Scientist: The target is the RQC P-site tRNA stabilizing factor from Clostridia, possibly one domain of it: MRLDKFLKVSRIIKRRSVANELCDGGRVAVNGRTAKASYKVEVGDNIVVTIGDRVDSFEVLSTVERPGKEAAALMFKKV

The starting nanobody, numbered sequentially like the target: QVQLQESGGGLVQAGGSLRLSCAASGYTLSKGIPGWYRQAPGKEREFVAAINSLDITKYADSVKGRFTISRDNAKNTVYLQMNSLKPEDTAVYYCAADPPGPGGKNYWGQGTQVTVSS

Structure prediction before any mutation:
């Protein structure tokens, strides 16, 4: 699953266009490296999202394609 | 082919208990986020419970404290223990799976009827 799609379907980022812009702007790192929107997310990956002064860290638990609202919250663990 | 088979539904009086089972084939449930949904006549299907690979669970507010989702990975099966049942719990209960991968789709069982009489 693409990084921008993962951020959107997991509901970490509400809109895919915003997720894409954050990735292309260097605001998203995966496993300690800045990642592009096209990066293929794997279970066990650590994602760090920086928006202004906020830094949020997540561990990827699932890459299911069509989670409902409630299942989306189970796709990751906030660190 | 992914197949989901629910069982354990039936007629029960209010305050009673039922345990639903969903056995999967063609997909390993522990790799996804399997869950339970229900649909009462004339209503939209609603979320009941889900469980992830770390056994972290989520419940609808209407069932918290009464229902427990669990799984047995060796049997590739997910369960719903339903306690303190109410007439409002009357619905067809569906097991769902959403396997990871390109073009992924939700798979649903045929459903099992739960009827709670007052």
């Amino acid at each position: 699953m693409r990084l921008d799609k993962f951020l959107k379907v997991s509901r970490i980022i509400k809109r895919r266009s915003v997720a894409n812009e954050l990735c292309d702007g260097g605001r998203v790192a995966v496993n300690g490296r800045t990642a592009k929107a096209s990066y293929k997310v794997e279970v066990g990956d650590n994602i760090v999202v920086t928006i202004g002064d906020r830094v949020d860290s997540f561990e990827v638990l699932s890459t299911v394609e069509r989670p409902g609202k409630e299942a989306a919250a189970l796709m990751f663990k906030k660190v | 082919q992914v197949q989901l088979q629910e069982s354990g539904g039936g007629l029960v009086q209010a305050g009673g208990s039922l345990r639903l089972s969903c056995a999967a084939s063609g997909y390993t449930l522990s790799k996804g986020i399997p869950g339970w949904y229900r649909q009462a006549p004339g209503k939209e299907r609603e979320f009941v419970a889900a469980i992830n690979s770390l056994d972290i669970t989520k419940y609808a507010d209407s069932v918290k404290g009464r229902f427990t989702i669990s799984r047995d990975n060796a049997k590739n099966t997910v369960y719903l223990q339903m306690n303190s049942l109410k007439p409002e719990d009357t619905a067809v209960y569906y097991c769902a799976a959403d396997p990871p991968g390109p073009g992924g789709k939700n798979y649903w069982g045929q459903g099992t009827q739960v009827t709670v009489s007052s």

Colleague: All structures and effects on binding here are computed predictions, not measurements.

Scientist: The first candidate changes the binder's Ile33 to Val, Asp98 to Ser, Pro100 to Ala and Gly101 to Leu. Ile33 packs against target Ser62, Ala71, Leu74 and Met75, and Asp98 against Val64; the others only graze the target. What happens?

Colleague: Predicted affinity falls sharply, with no reliable pose. Shortening two packing side chains may contribute.

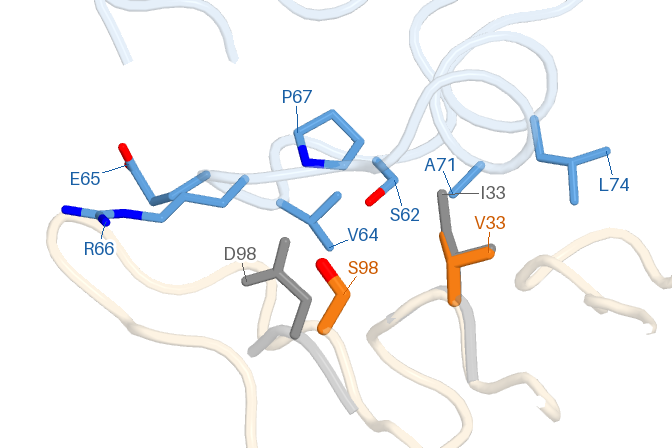
Ile33 to Val and Asp98 to Ser near target Val64 and Leu74, overlaid on the earlier pose, with old side chains gray, new ones orange and target residues blue. Dashes in these pictures mark polar contacts in a single prediction; the description keeps to bonds found in a majority of the models.

Scientist: What about Ile51 to His and Gly101 to Tyr? The originals skim target Leu74 and Glu65, respectively.

Colleague: That comes out far behind in the prediction. The pose is uncertain, so contacts offer no explanation.

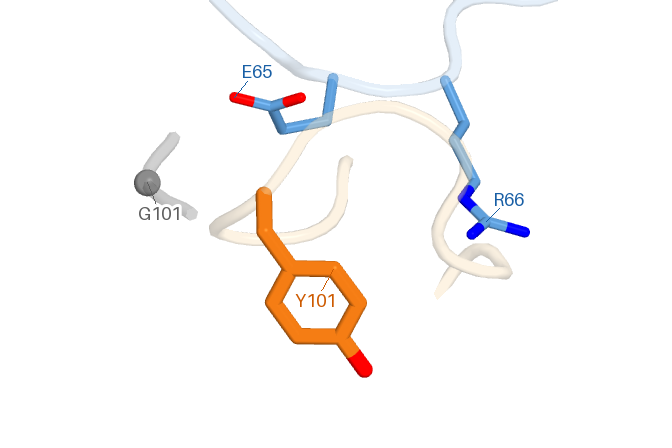
Gly101 to Tyr near target Glu65 and Arg66, overlaid on the earlier pose.

Scientist: Take Ala50 to Pro, Ile51 to Val, Leu54 to Gln and Gly101 to Asp. Only Leu54, in CDR2, packs appreciably, against target Leu61.

Colleague: The set is predicted to weaken binding, and placement is unreliable. Polar glutamine may be a poor partner for leucine.

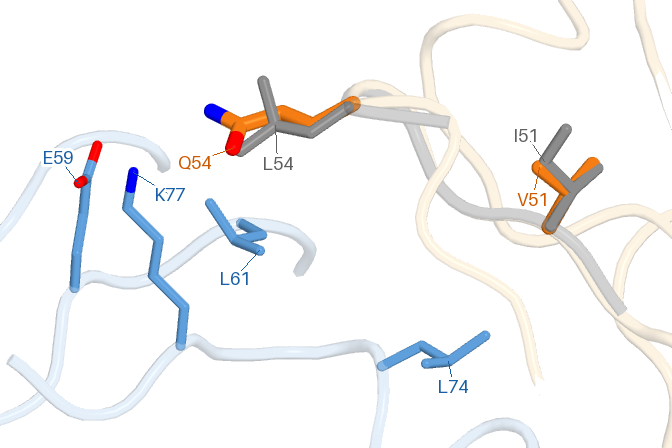
Leu54 to Gln and Ile51 to Val, with target Leu61 and Leu74.

Scientist: And Ile51 to Gln, Ile56 to Thr, Asp98 to Ser and Gly101 to Leu? Ile56 rests on target Leu74 and Asp98 on Val64; the others hardly make contact.

Colleague: Predicted affinity drops steeply, without a settled pose. Smaller side chains might cover those hydrophobic residues less well.

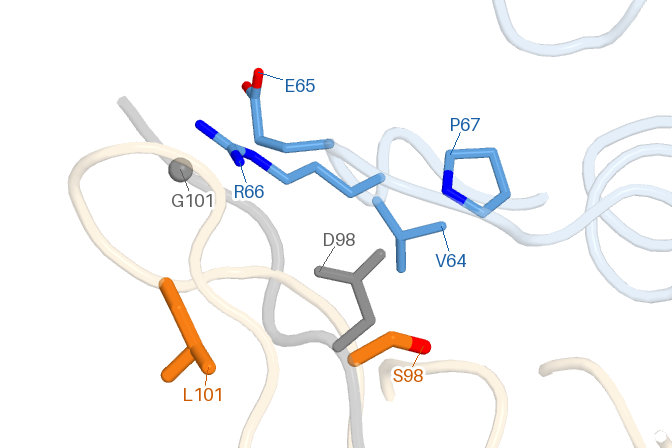
Asp98 to Ser and Gly101 to Leu near target Val64 and Glu65, overlaid on the earlier pose.

Scientist: Next come Asn52 to Trp, Thr57 to Phe, Lys58 to His and Pro100 to Ser. Asn52 packs on target Leu74 and hydrogen-bonds to its backbone, Lys58 lies against Glu70 and Leu74, and the others are peripheral.

Colleague: This lands far behind in the prediction, with no dependable pose. Tryptophan probably cannot reproduce asparagine's compact hydrogen bond. The starting design remains the running best.

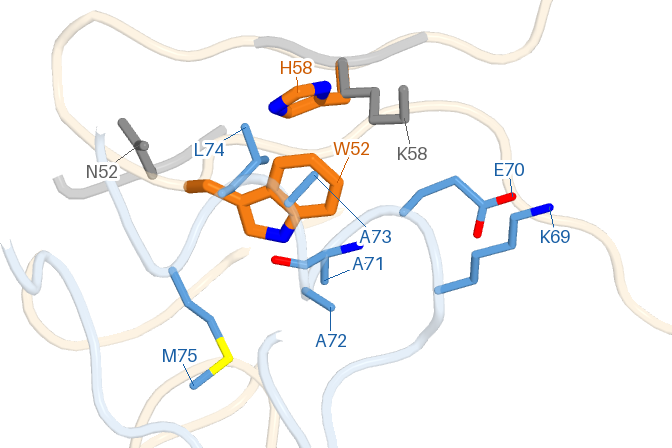
Asn52 to Trp and Lys58 to His near target Glu70 and Leu74, overlaid on the earlier pose.

Scientist: What does Leu54 to Phe do alone, at the contact with target Leu61?

Colleague: Predicted affinity rises, making this the running best. Phe54 keeps Leu61 and also reaches target Val43, although binder Ile33 loses target Met75. The larger ring likely covers more of this hydrophobic patch.

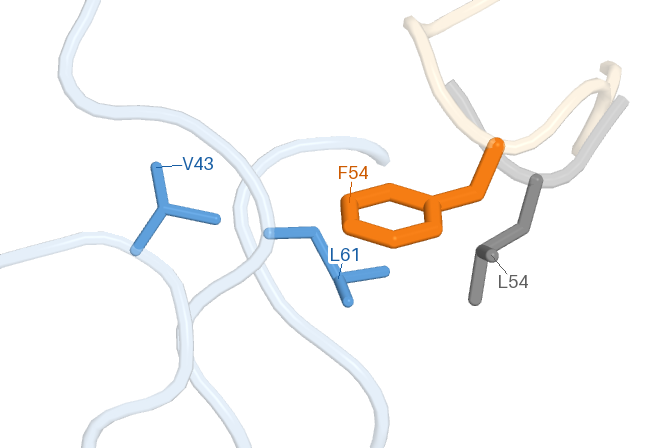
Leu54 to Phe, with target Val43 and Leu61.

Scientist: On that background, consider Gly32 to Arg, Ser53 to Val, Asp98 to Leu and Gly103 to Ser. Asp98 packs on target Val64; the rest brush Val64, Leu61 and Glu65, respectively.

Colleague: Together they are predicted to weaken binding greatly. No trustworthy pose emerges, leaving the cause open.

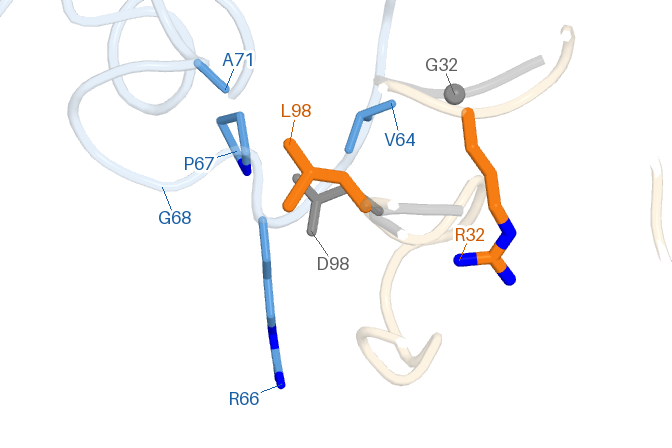
Asp98 to Leu and Gly32 to Arg, with target Val64 and Arg66.

Scientist: How about Gly32 to Ser, Thr57 to Glu, Gly101 to Arg and Gly103 to His? All four originals sit at the interface's fringe, the latter two by target Glu65.

Colleague: Predicted affinity falls a long way. Arg101 approaches target Lys5, and His103 finds no stable partner. Repulsion between the positive charges may help outweigh binder Asp98's new packing and hydrogen bond with target Arg66.

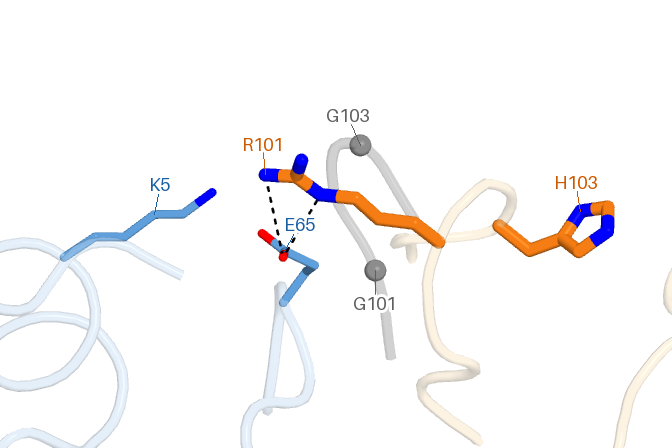
Gly101 to Arg and Gly103 to His, with target Lys5 and Glu65.

Scientist: Within CDR3, what of Asp98 to Glu, Pro100 to Thr, Gly101 to Glu and Gly104 to Ala? Asp98 contacts target Val64, while the others lightly touch the loop from Thr63 to Arg66.

Colleague: This comes out ahead in the prediction and becomes the running best. Glu98 packs on target Val64 and Arg66. Binder Pro99 gains packing on Arg66 and a backbone-to-backbone hydrogen bond with Glu65, and Ile33 regains Met75. Glutamate's longer reach may help seat the loop, but no substitution can be credited alone.

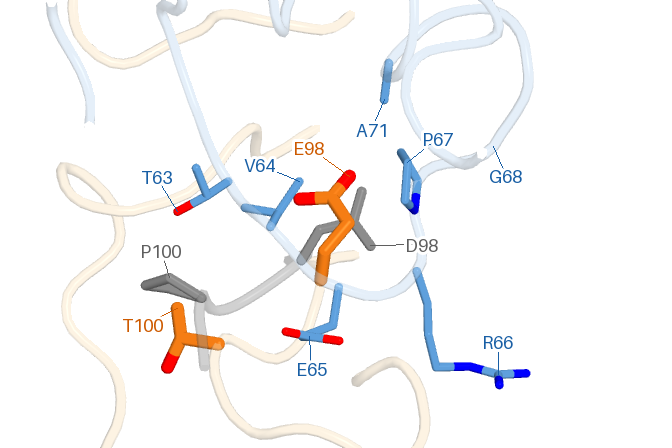
Asp98 to Glu and Pro100 to Thr, with the target loop from Thr63 to Gly68.

Scientist: Then Asn52 to Glu and Glu98 to Arg? Asn52 bonds to the backbone of target Leu74, and Glu98 lies against Val64 and Arg66.

Colleague: Predicted affinity plunges, and the pose becomes uncertain. Glutamate lacks asparagine's hydrogen-bond donor, and Arg98 could repel target Arg66; either might be responsible.

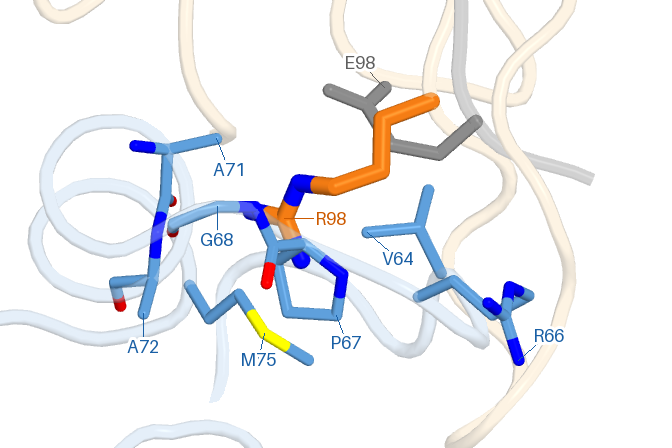
Glu98 to Arg near target Val64 and Arg66, overlaid on the earlier pose.

Scientist: What about just Asn106 to Arg? In the running best, Asn106 hydrogen-bonds to target Arg66, including its backbone.

Colleague: It is predicted to weaken binding substantially. Arg106 merely grazes target Pro67 and Gly68. Binder Glu98 picks up Ala71, but it and Pro99 lose their packing on Arg66. Asparagine's hydrogen bonds probably help hold CDR3 in place.

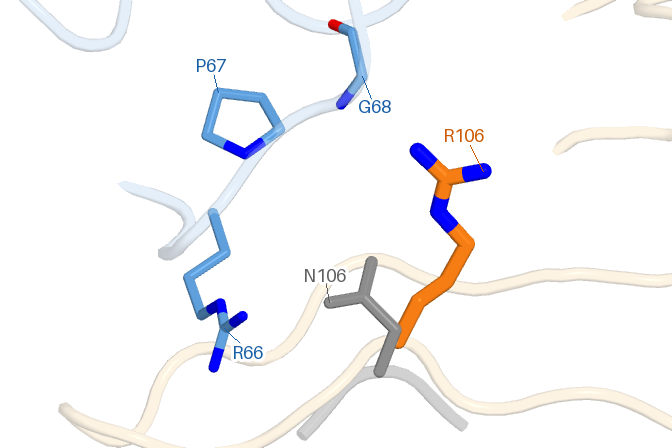
Asn106 to Arg, with target Arg66, Pro67 and Gly68.

Scientist: Suppose we change Pro99 to Trp and Glu101 to His. Pro99 packs on target Arg66 and bonds to the backbone of Glu65, which Glu101 only skims.

Colleague: The pair ends up far behind in the prediction. Trp99 keeps the backbone bond but not the packing, and binder Glu98 and Asn106 also lose contacts with target Arg66. Gains elsewhere along that loop apparently don't compensate.

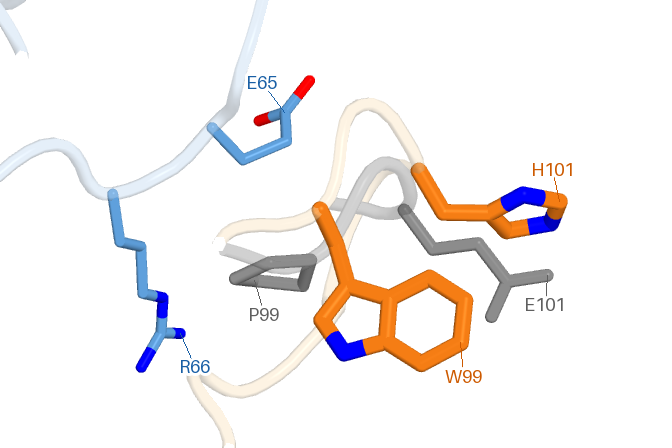
Pro99 to Trp and Glu101 to His, with target Glu65 and Arg66.

Scientist: And Ile56 to Ser, Thr57 to Ser, Pro99 to Phe and Pro102 to Val? Ile56 packs on target Leu74, which Thr57 brushes; both prolines contact Glu65, and Pro99 also Arg66.

Colleague: There is a large fall in predicted affinity. Ser56 scarcely reaches Leu74, Phe99 loses the backbone bond and packing, and Val102 has no steady contact. The prolines may hold CDR3 in a shape that fits.

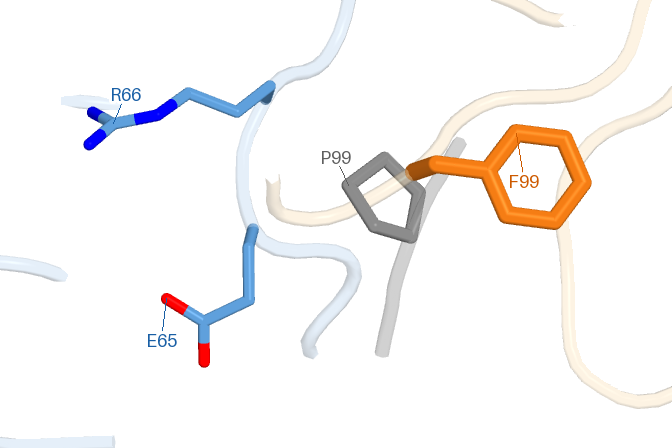
Pro99 to Phe, with target Glu65 and Arg66.

Scientist: Consider Gly32 to Arg, Ile56 to Leu, Glu98 to Leu and Pro102 to Leu. Gly32 grazes target Val64, Ile56 meets Leu74, Glu98 meets Val64 and Arg66, and Pro102 meets Glu65.

Colleague: Predicted binding is much weaker, with no credible pose to explain it. Every candidate lacking an acid at binder position 98 has trailed, though always with other substitutions present.

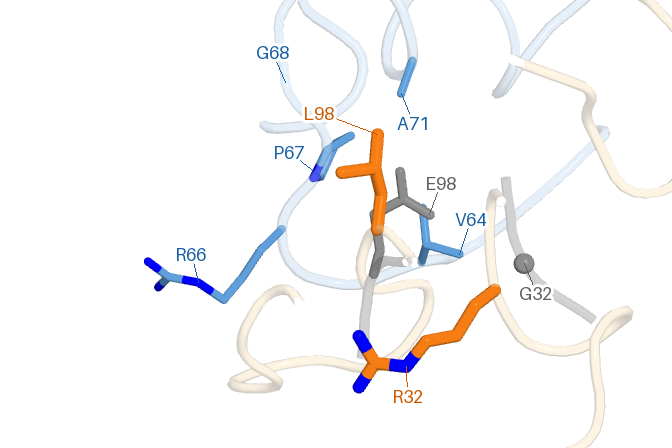
Glu98 to Leu and Gly32 to Arg near target Val64 and Arg66, overlaid on the earlier pose.

Scientist: What happens with Asn106 to Asp, at those hydrogen bonds to target Arg66?

Colleague: Predicted affinity falls sharply. Asp106 forms a salt bridge with Arg66 and binder Ala104 gains a hydrogen bond to it, but the bond from 106 to the target backbone disappears, as does Glu98 and Pro99 packing on Arg66. Since arginine also loses here, the neutral amide likely matters more than charge.

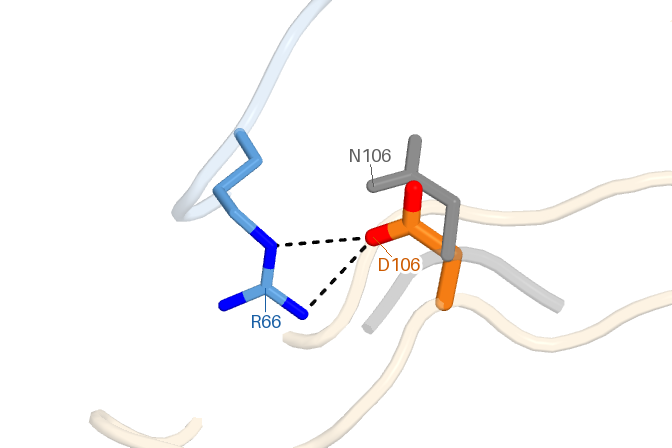
Asn106 to Asp, with target Arg66.

Scientist: And Pro34 to Asp with Lys105 to Glu? Pro34 has no stable target contact, and Lys105 just brushes target Arg66.

Colleague: The pair is predicted to strengthen binding and becomes the running best. Glu105 packs against Arg66 and forms a salt bridge with it, while Asp34 stays off the target. Binder Glu98 gains packing on target Pro67 and a hydrogen bond to Gly68's backbone, and Thr100 gains Thr63, although Ile33 loses Ser62, Ala71 and Met75. Turning a like charge into an opposite one is a plausible cause, but Asp34's share is unknown.

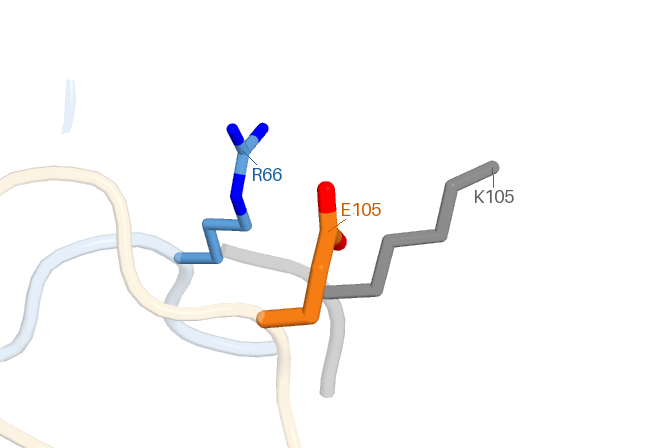
Lys105 to Glu, with target Arg66.

Scientist: Which design is best overall?

Colleague: That one, far ahead of the start in the prediction and with a confidently modelled interface. It carries Pro34 to Asp, Leu54 to Phe, Asp98 to Glu, Pro100 to Thr, Gly101 to Glu, Gly104 to Ala and Lys105 to Glu.

Its sequence is: QVQLQESGGGLVQAGGSLRLSCAASGYTLSKGIDGWYRQAPGKEREFVAAINSFDITKYADSVKGRFTISRDNAKNTVYLQMNSLKPEDTAVYYCAAEPTEPGAENYWGQGTQVTVSS

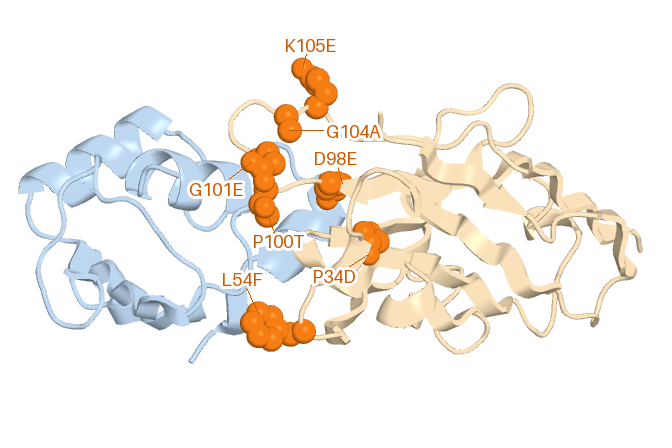
The final complex, with the target pale blue, the binder pale orange and side chains that differ from the start as orange spheres.

Scientist: So what does this target want from a binder?

Colleague: The predictions favor a large hydrophobic side chain, Phe54, over target Val43 and Leu61. Around target Leu74, they favor keeping the binder's hydrophobic Ile33 and Ile56, the long Lys58 and the hydrogen-bonding amide of Asn52, with framework Phe47 against target Glu70.

Along the target loop from Thr63 to Gly68, they favor a CDR3 with Glu98 reaching across Val64 and Pro67, backbone hydrogen bonds from Pro99, Gly103 and Ala104, an acid at 105 facing target Arg66, and neutral Asn106 bonding to that arginine's backbone.

The clearest thing to avoid is a charge at binder position 106, even one that makes a salt bridge. On the less certain evidence of combined substitutions, also avoid positive charges near target Lys5 or Arg66, aromatics replacing Pro99, smaller polar residues at 56, and losing Asn52 or the acid at 98.